The starting design is a nanobody modelled against the replication protein A 14 kDa subunit of Pomacea canaliculata. It lies along a largely helical stretch of the target, using both its CDR loops and its framework.

Target sequence: MNSNSSRHRINAALMPKYHGRQVCLLGKAKDVDPNGTYFTLTSSDGRDVRITLNEPLSEYVAGLTEVHGVVQGNSIICDNYVLFSEEASNKFDMVLYNQAVEMMEKAADYYIQGVEQE

Starting nanobody: QVQLQESGGGLVQAGGSLRLSCTASGRTSGIGVMGWFRQAPGKDREFVAAIIGGMILTDNAGSVKGRFTISRDNAKNTVYLQMNSLKPEDTAVYYCAALVEENGNSANVTEYWGQGTQVTVSS

Backbone model:
């Protein structure tokens, strides 16, 4: 693993900004390929993203899932993923999470600009 | 209006520990997110850890994995960042942030930021 890589926590709308970069995308998994080579993740902003796997899935994937991987076009090439329990998935406030993701992105730009514009 | 007050920053030797605190005051009902960012010199601000609706999410980069822990004292409207095994690359300004839901609506939030607290880790 490259120790200098950082993973940016994003939603689907931010994917174009992160082409070729390591990201963390949290969403609800669905529509798993019968051969286990891809599935769909519904991002926190409601957009569907294709998740492509380097190795076929060996377990059932559904519900709240955090994908770590590299943005490639309109998909993510998955390095690994984290499944959450059904209880956690049912209690998770996806709308609030999306607000937090967008705040994180704005905060980086805002504070840099605010310091320079002081 | 919500005000965030950070404390616990300072100078520490590598391998040491610090605990950062962030206390929210004012209209604290409806706080849905409290968490921490950091910004090192010459680097983009990065997410460190947050509590979102009771779920703990932490930085996914390996640089802090297993060393930092976020916790909350709901009675005090305070979140803590326990930083252990500190390294010089953890040197940064650490910012507390909160999202406050308006009228219980997660789609309508106001963001608040602290002024930041300097953490300096010397070798």
């Amino acid at each position: 693993m490259n120790s200098n890589s950082s993973r940016h926590r994003i939603n689907a709308a931010l994917m174009p900004k992160y082409h070729g970069r390591q990201v963390c995308l949290l969403g609800k998994a669905k529509d798993v390929d019968p051969n286990g080579t891809y599935f769909t993740l519904t991002s926190s902003d409601g957009r569907d993203v294709r998740i492509t796997l380097n190795e076929p899935l060996s377990e059932y994937v559904a519900g709240l899932t955090e994908v770590h991987g590299v943005v490639q076009g309109n998909s993510i090439i998955c390095d690994n993923y984290v499944l959450f329990s059904e209880e956690a998935s049912n209690k998770f406030d996806m709308v609030l999470y999306n607000q937090a993701v967008e705040m994180m992105e704005k905060a980086a730009d805002y504070y840099i600009q605010g310091v320079e514009q002081e | 209006q919500v005000q965030l007050q950070e404390s616990g920053g300072g100078l520490v030797q590598a391998g040491g520990s610090l605990r950062l605190s962030c206390t929210a005051s004012g209209r604290t009902s409806g706080i849905g997110v409290m968490g921490w960012f950091r910004q090192a010199p010459g680097k983009d601000r990065e997410f460190v850890a947050a509590i979102i609706g009771g779920m703990i999410l932490t930085d996914n980069a390996g640089s802090v994995k297993g060393r930092f822990t976020i916790s909350r004292d709901n009675a005090k409207n305070t979140v803590y960042l326990q930083m252990n095994s500190l390294k010089p690359e953890d040197t940064a300004v650490y910012y507390c942030a909160a999202l406050v839901e308006e009228n219980g609506n997660s789609a309508n939030v106001t963001e608040y930021w602290g002024q930041g607290t300097q953490v300096t880790v010397s070798s």

Numbering runs sequentially along each chain, not by an antibody scheme. The binder's CDR2 covers target F92, L96 and Y97, its CDR3 reaches from target D93 to M103, and its framework aromatics meet target M103, M104 and A107. All structures and binding outcomes here are computed, not measured. Each variant makes replacements in the incumbent, the best binder design so far.

## Variant 1: M55F

M55 in CDR2 rests against target L64, F84 and F92. Which binds more strongly, M55F or the starting design?

Prediction: The variant appears stronger and becomes the incumbent. F55 contacts target A88 and F92, and its rigid ring may suit this hydrophobic patch better than flexible methionine.

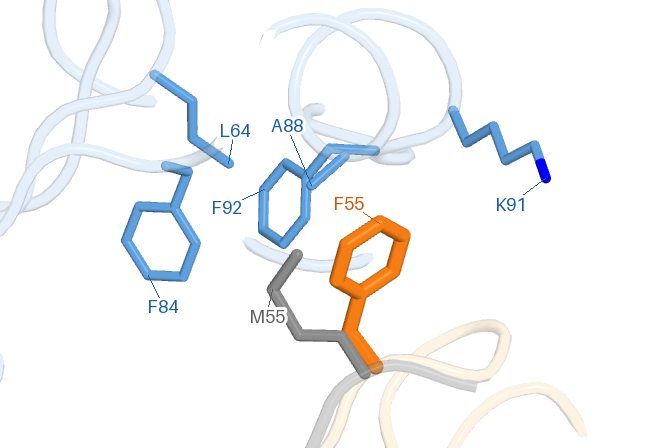
M55F, with the old side chain gray, the new one orange, and target L64, F84, A88, K91 and F92 blue. Each close-up shows one of several predicted models, with close polar atoms joined by dashes; the text follows the consensus of the predictions, so the two can differ.

## Variant 2: A107G

The binder's A107, in CDR3, hydrogen-bonds through its backbone to target Q99. In what direction, if any, would A107G move binding?

Prediction: Downward. The hydrogen bond survives, so contacts do not explain the loss. Glycine may loosen the loop.

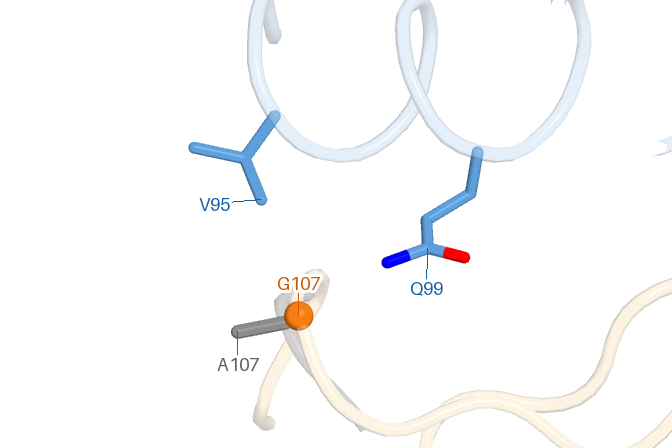
A107G beside target V95 and Q99.

## Variant 3: I52P/E111D

I52 in CDR2 touches target L96, Y97 and A100, while E111 in CDR3 meets target M103 and forms a salt bridge with K106. Does binding rise after I52P/E111D?

Prediction: No, it falls. P52 loses target A100, and the shorter D111 gives up both M103 and the salt bridge. Either replacement could be responsible.

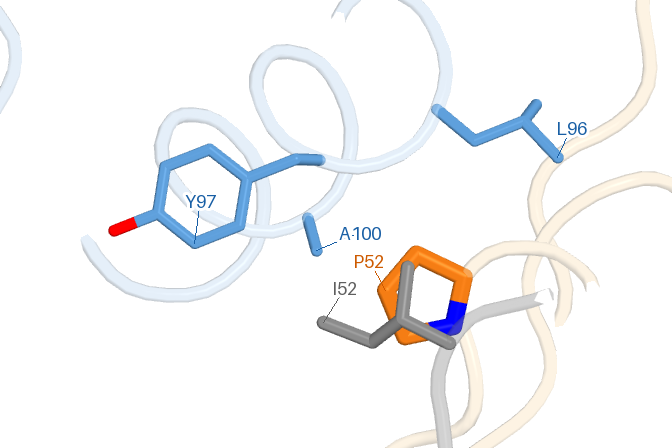
I52P with target L96, Y97 and A100.

## Variant 4: I52Y

I52Y puts an aromatic ring where isoleucine meets target L96, Y97 and A100. Which binds more strongly, variant or incumbent?

Prediction: The incumbent is expected to. Y52 contacts target F92, D93 and L96 and hydrogen-bonds to the D93 backbone, but leaves Y97 and A100. The new bond apparently cannot make up for a poorer hydrophobic fit.

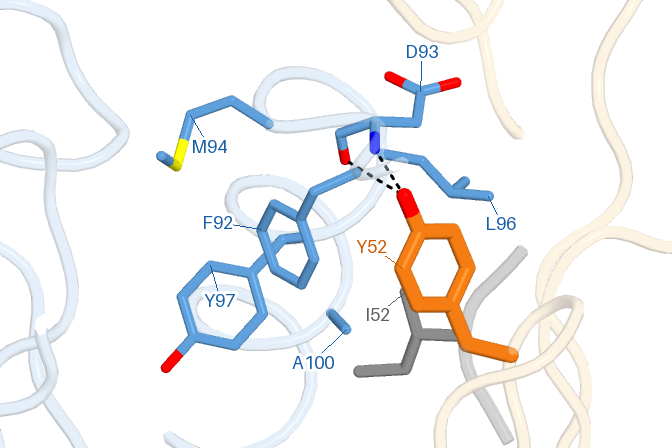
I52Y among target F92, D93, L96, Y97 and A100.

## Variant 5: I52L

I52L exchanges the same isoleucine, against target L96, Y97 and A100, for its isomer. Which way, if at all, would binding move?

Prediction: Upward, and L52 is carried forward with F55. Leucine keeps target L96 and Y97, while binder T58 gains a backbone hydrogen bond to target R9 and binder S106 loses one to target Q99. The different branching may let CDR2 settle more comfortably.

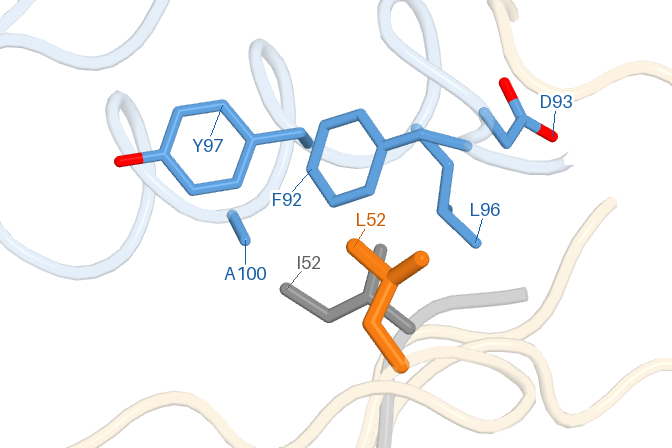
I52L among target F92, D93, L96, Y97 and A100.

## Variant 6: F55G/E111G

Binder F55 now lies against target A88, K91 and F92, and binder E111 still engages target M103 and K106. Does F55G/E111G increase binding?

Prediction: No, it falls sharply. The variant cannot be placed reliably on the target. Stripping two contacting side chains is the likely cause, though their shares cannot be separated.

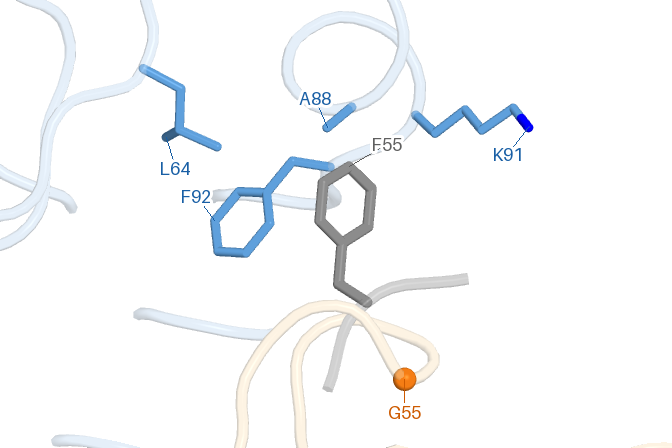
F55G with target L64, A88, K91 and F92.

## Variant 7: G32K

G32 in CDR1 only grazes target L96. How does G32K rank against the incumbent?

Prediction: The incumbent appears far stronger. K32 leans on target L96, but binder S106 loses its hydrogen bond to target D93. A long side chain here may disturb the neighbouring loops.

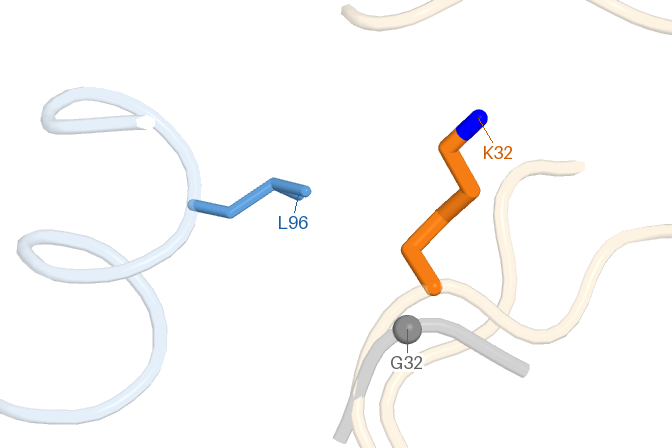
G32K next to target L96.

## Variant 8: N108H

N108 in CDR3 has only glancing contact with target Q99. In what direction, if any, would N108H move binding?

Prediction: It stays about level, and the incumbent is kept. Histidine is just as peripheral, which probably explains the indifference.

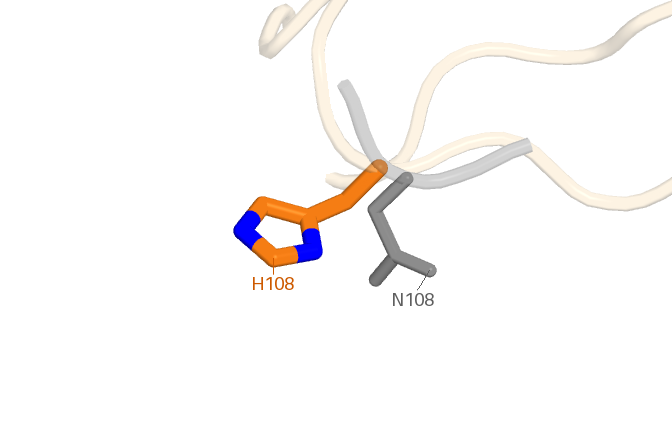
N108H, with no target residue near enough to draw.

## Variant 9: S106Y

S106 in CDR3 hydrogen-bonds to target D93 and nestles against V95 and L96. Does binding rise after S106Y?

Prediction: No, it drops steeply. No trustworthy bound arrangement emerges. Tyrosine is probably too large to put its hydroxyl where serine does.

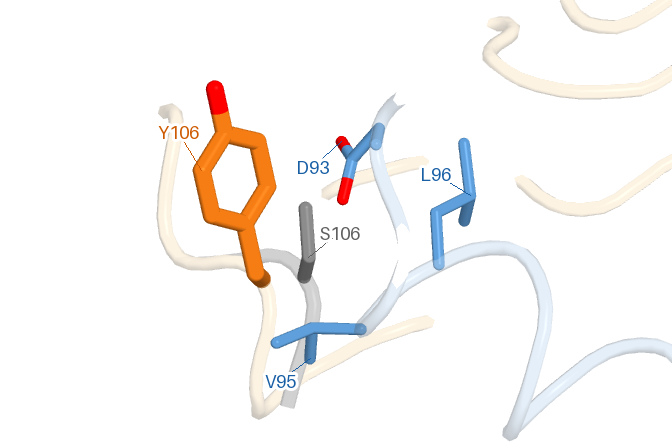
S106Y with target D93, V95 and L96.

## Variant 10: L52M/L99Y

Binder L52 touches target L96 and Y97, and L99 in CDR3 sits against target Q99, A100 and M103. Which binds more strongly, L52M/L99Y or the incumbent?

Prediction: The incumbent, by a wide computed margin. The variant's placement is too uncertain to read contacts from. Tyrosine may crowd the target helix, but methionine could also contribute.

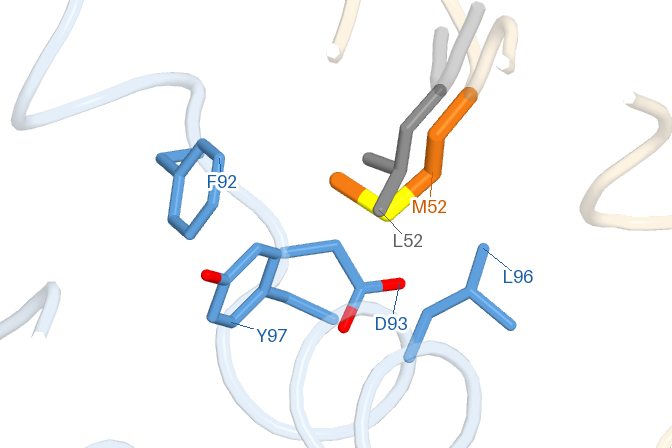
L52M with target F92, D93, L96 and Y97.

## Variant 11: F55S

F55S puts a small polar side chain where the ring covers target A88, K91 and F92. Which way, if at all, would binding move?

Prediction: Sharply downward. S55 merely brushes target F92, and binder T58 loses its bond to target R9. This single replacement suggests that the ring's nonpolar surface matters.

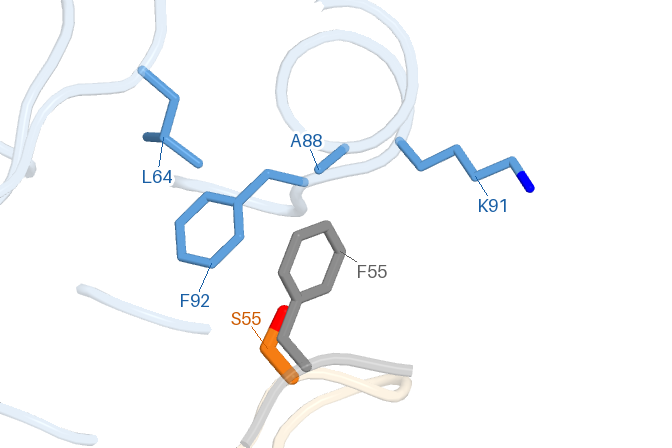
F55S with target L64, A88, K91 and F92.

## Variant 12: G32D

G32D adds an acidic side chain where glycine skims target L96. Does binding rise?

Prediction: No, it falls a long way, although D32 makes fuller contact with target L96. Since both charges fare badly, the position probably depends on glycine's small size or backbone freedom.

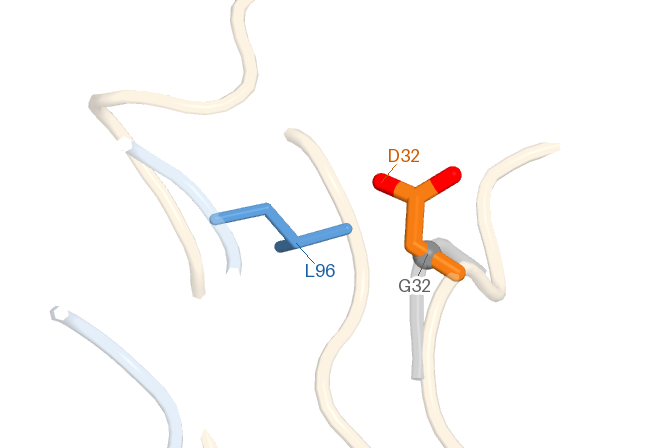
G32D next to target L96.

## Variant 13: L52I/F55Y

Binder L52 meets target L96 and Y97, and binder F55 meets target A88, K91 and F92. How does L52I/F55Y rank against the incumbent?

Prediction: The variant appears far weaker. Those contacts persist, I52 regains target A100, and Y55 hydrogen-bonds to the target A88 backbone, but binder T58 loses its bond to target R9. Undoing I52L probably accounts for some of the loss. The hydroxyl's own effect is not isolated.

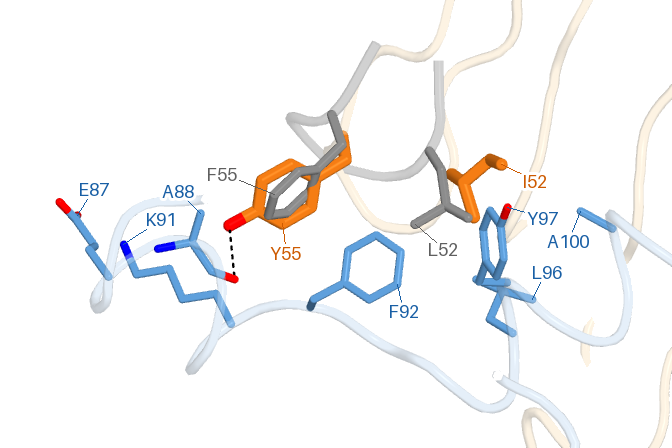
L52I/F55Y with target A88, K91, F92, L96, Y97 and A100.

## Variant 14: V109I

V109 in CDR3 rests on target Q99. In what direction, if any, would V109I move binding?

Prediction: Steeply downward. I109 also reaches target L96, but the binder shifts, and its T58 and S106 lose their hydrogen bonds to target R9 and D93. The extra carbon may act as a wedge.

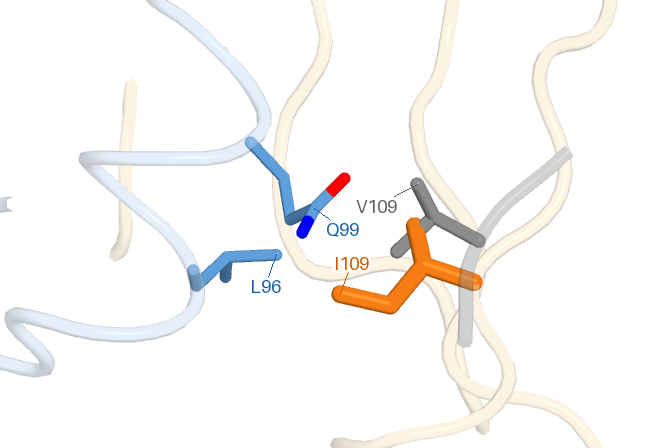
V109I beside target L96 and Q99.

## Variant 15: V33M/D59T

V33 in CDR1 contacts target L96, and D59 in CDR2 lightly touches target S6 and R7. Does binding rise after V33M/D59T?

Prediction: Yes, it rises, and both replacements are kept. M33 just reaches target A100 and M103, T59 grazes target R7, and binder L99 gains contact with target L96. These modest changes do not clearly explain the gain, and neither replacement can be credited alone.

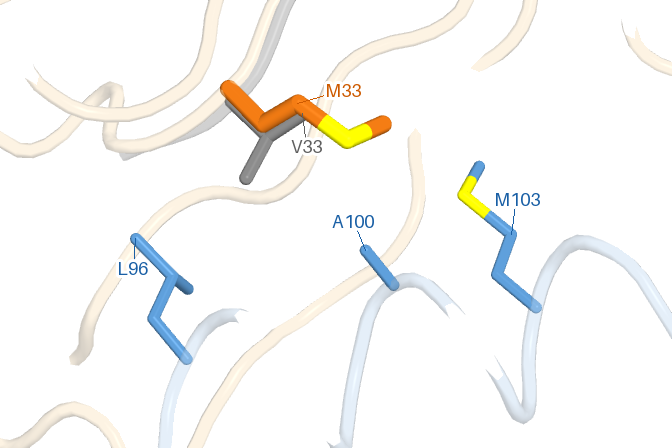
V33M with target L96, A100 and M103.

## What the predictions favor

The best design carries V33M/I52L/M55F/D59T and is predicted to bind far better than the start, with a confidently modelled interface.

Final sequence: QVQLQESGGGLVQAGGSLRLSCTASGRTSGIGMMGWFRQAPGKDREFVAAILGGFILTTNAGSVKGRFTISRDNAKNTVYLQMNSLKPEDTAVYYCAALVEENGNSANVTEYWGQGTQVTVSS

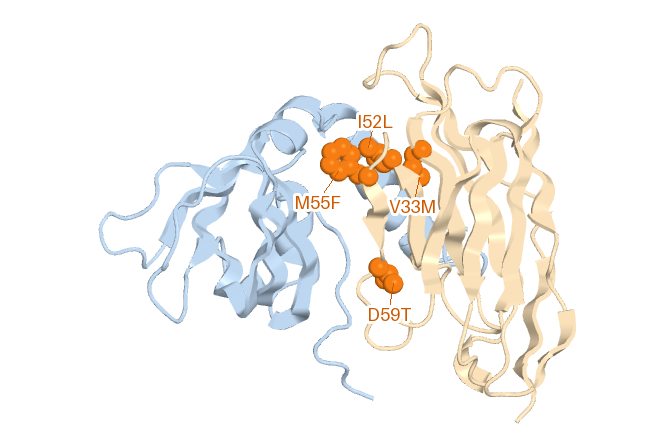
The whole final complex, with the target pale blue, the binder pale orange, and side chains that differ from the start as orange spheres.

The predictions favor close hydrophobic cover of this target. In CDR2, that means phenylalanine at 55 against target A88 and F92, and leucine at 52 against target L96 and Y97. Binder L99 spans the target helix from L96 to M103, while framework F37, F47 and W113, which were never varied, cover target M103, M104 and A107. Binder M33 and T59 are favored as a pair.

Polar contacts border this core. Binder S106 bonds to target D93, the backbones of binder T58 and A107 bond to target R9 and Q99, and binder E111 has the reach to pair with target K106.

The predictions argue against enlarging binder G32, S106 or V109, putting tyrosine at 52, shrinking 55 to serine, or putting glycine at 107. They favor preserving the existing fit over adding a contact that displaces others.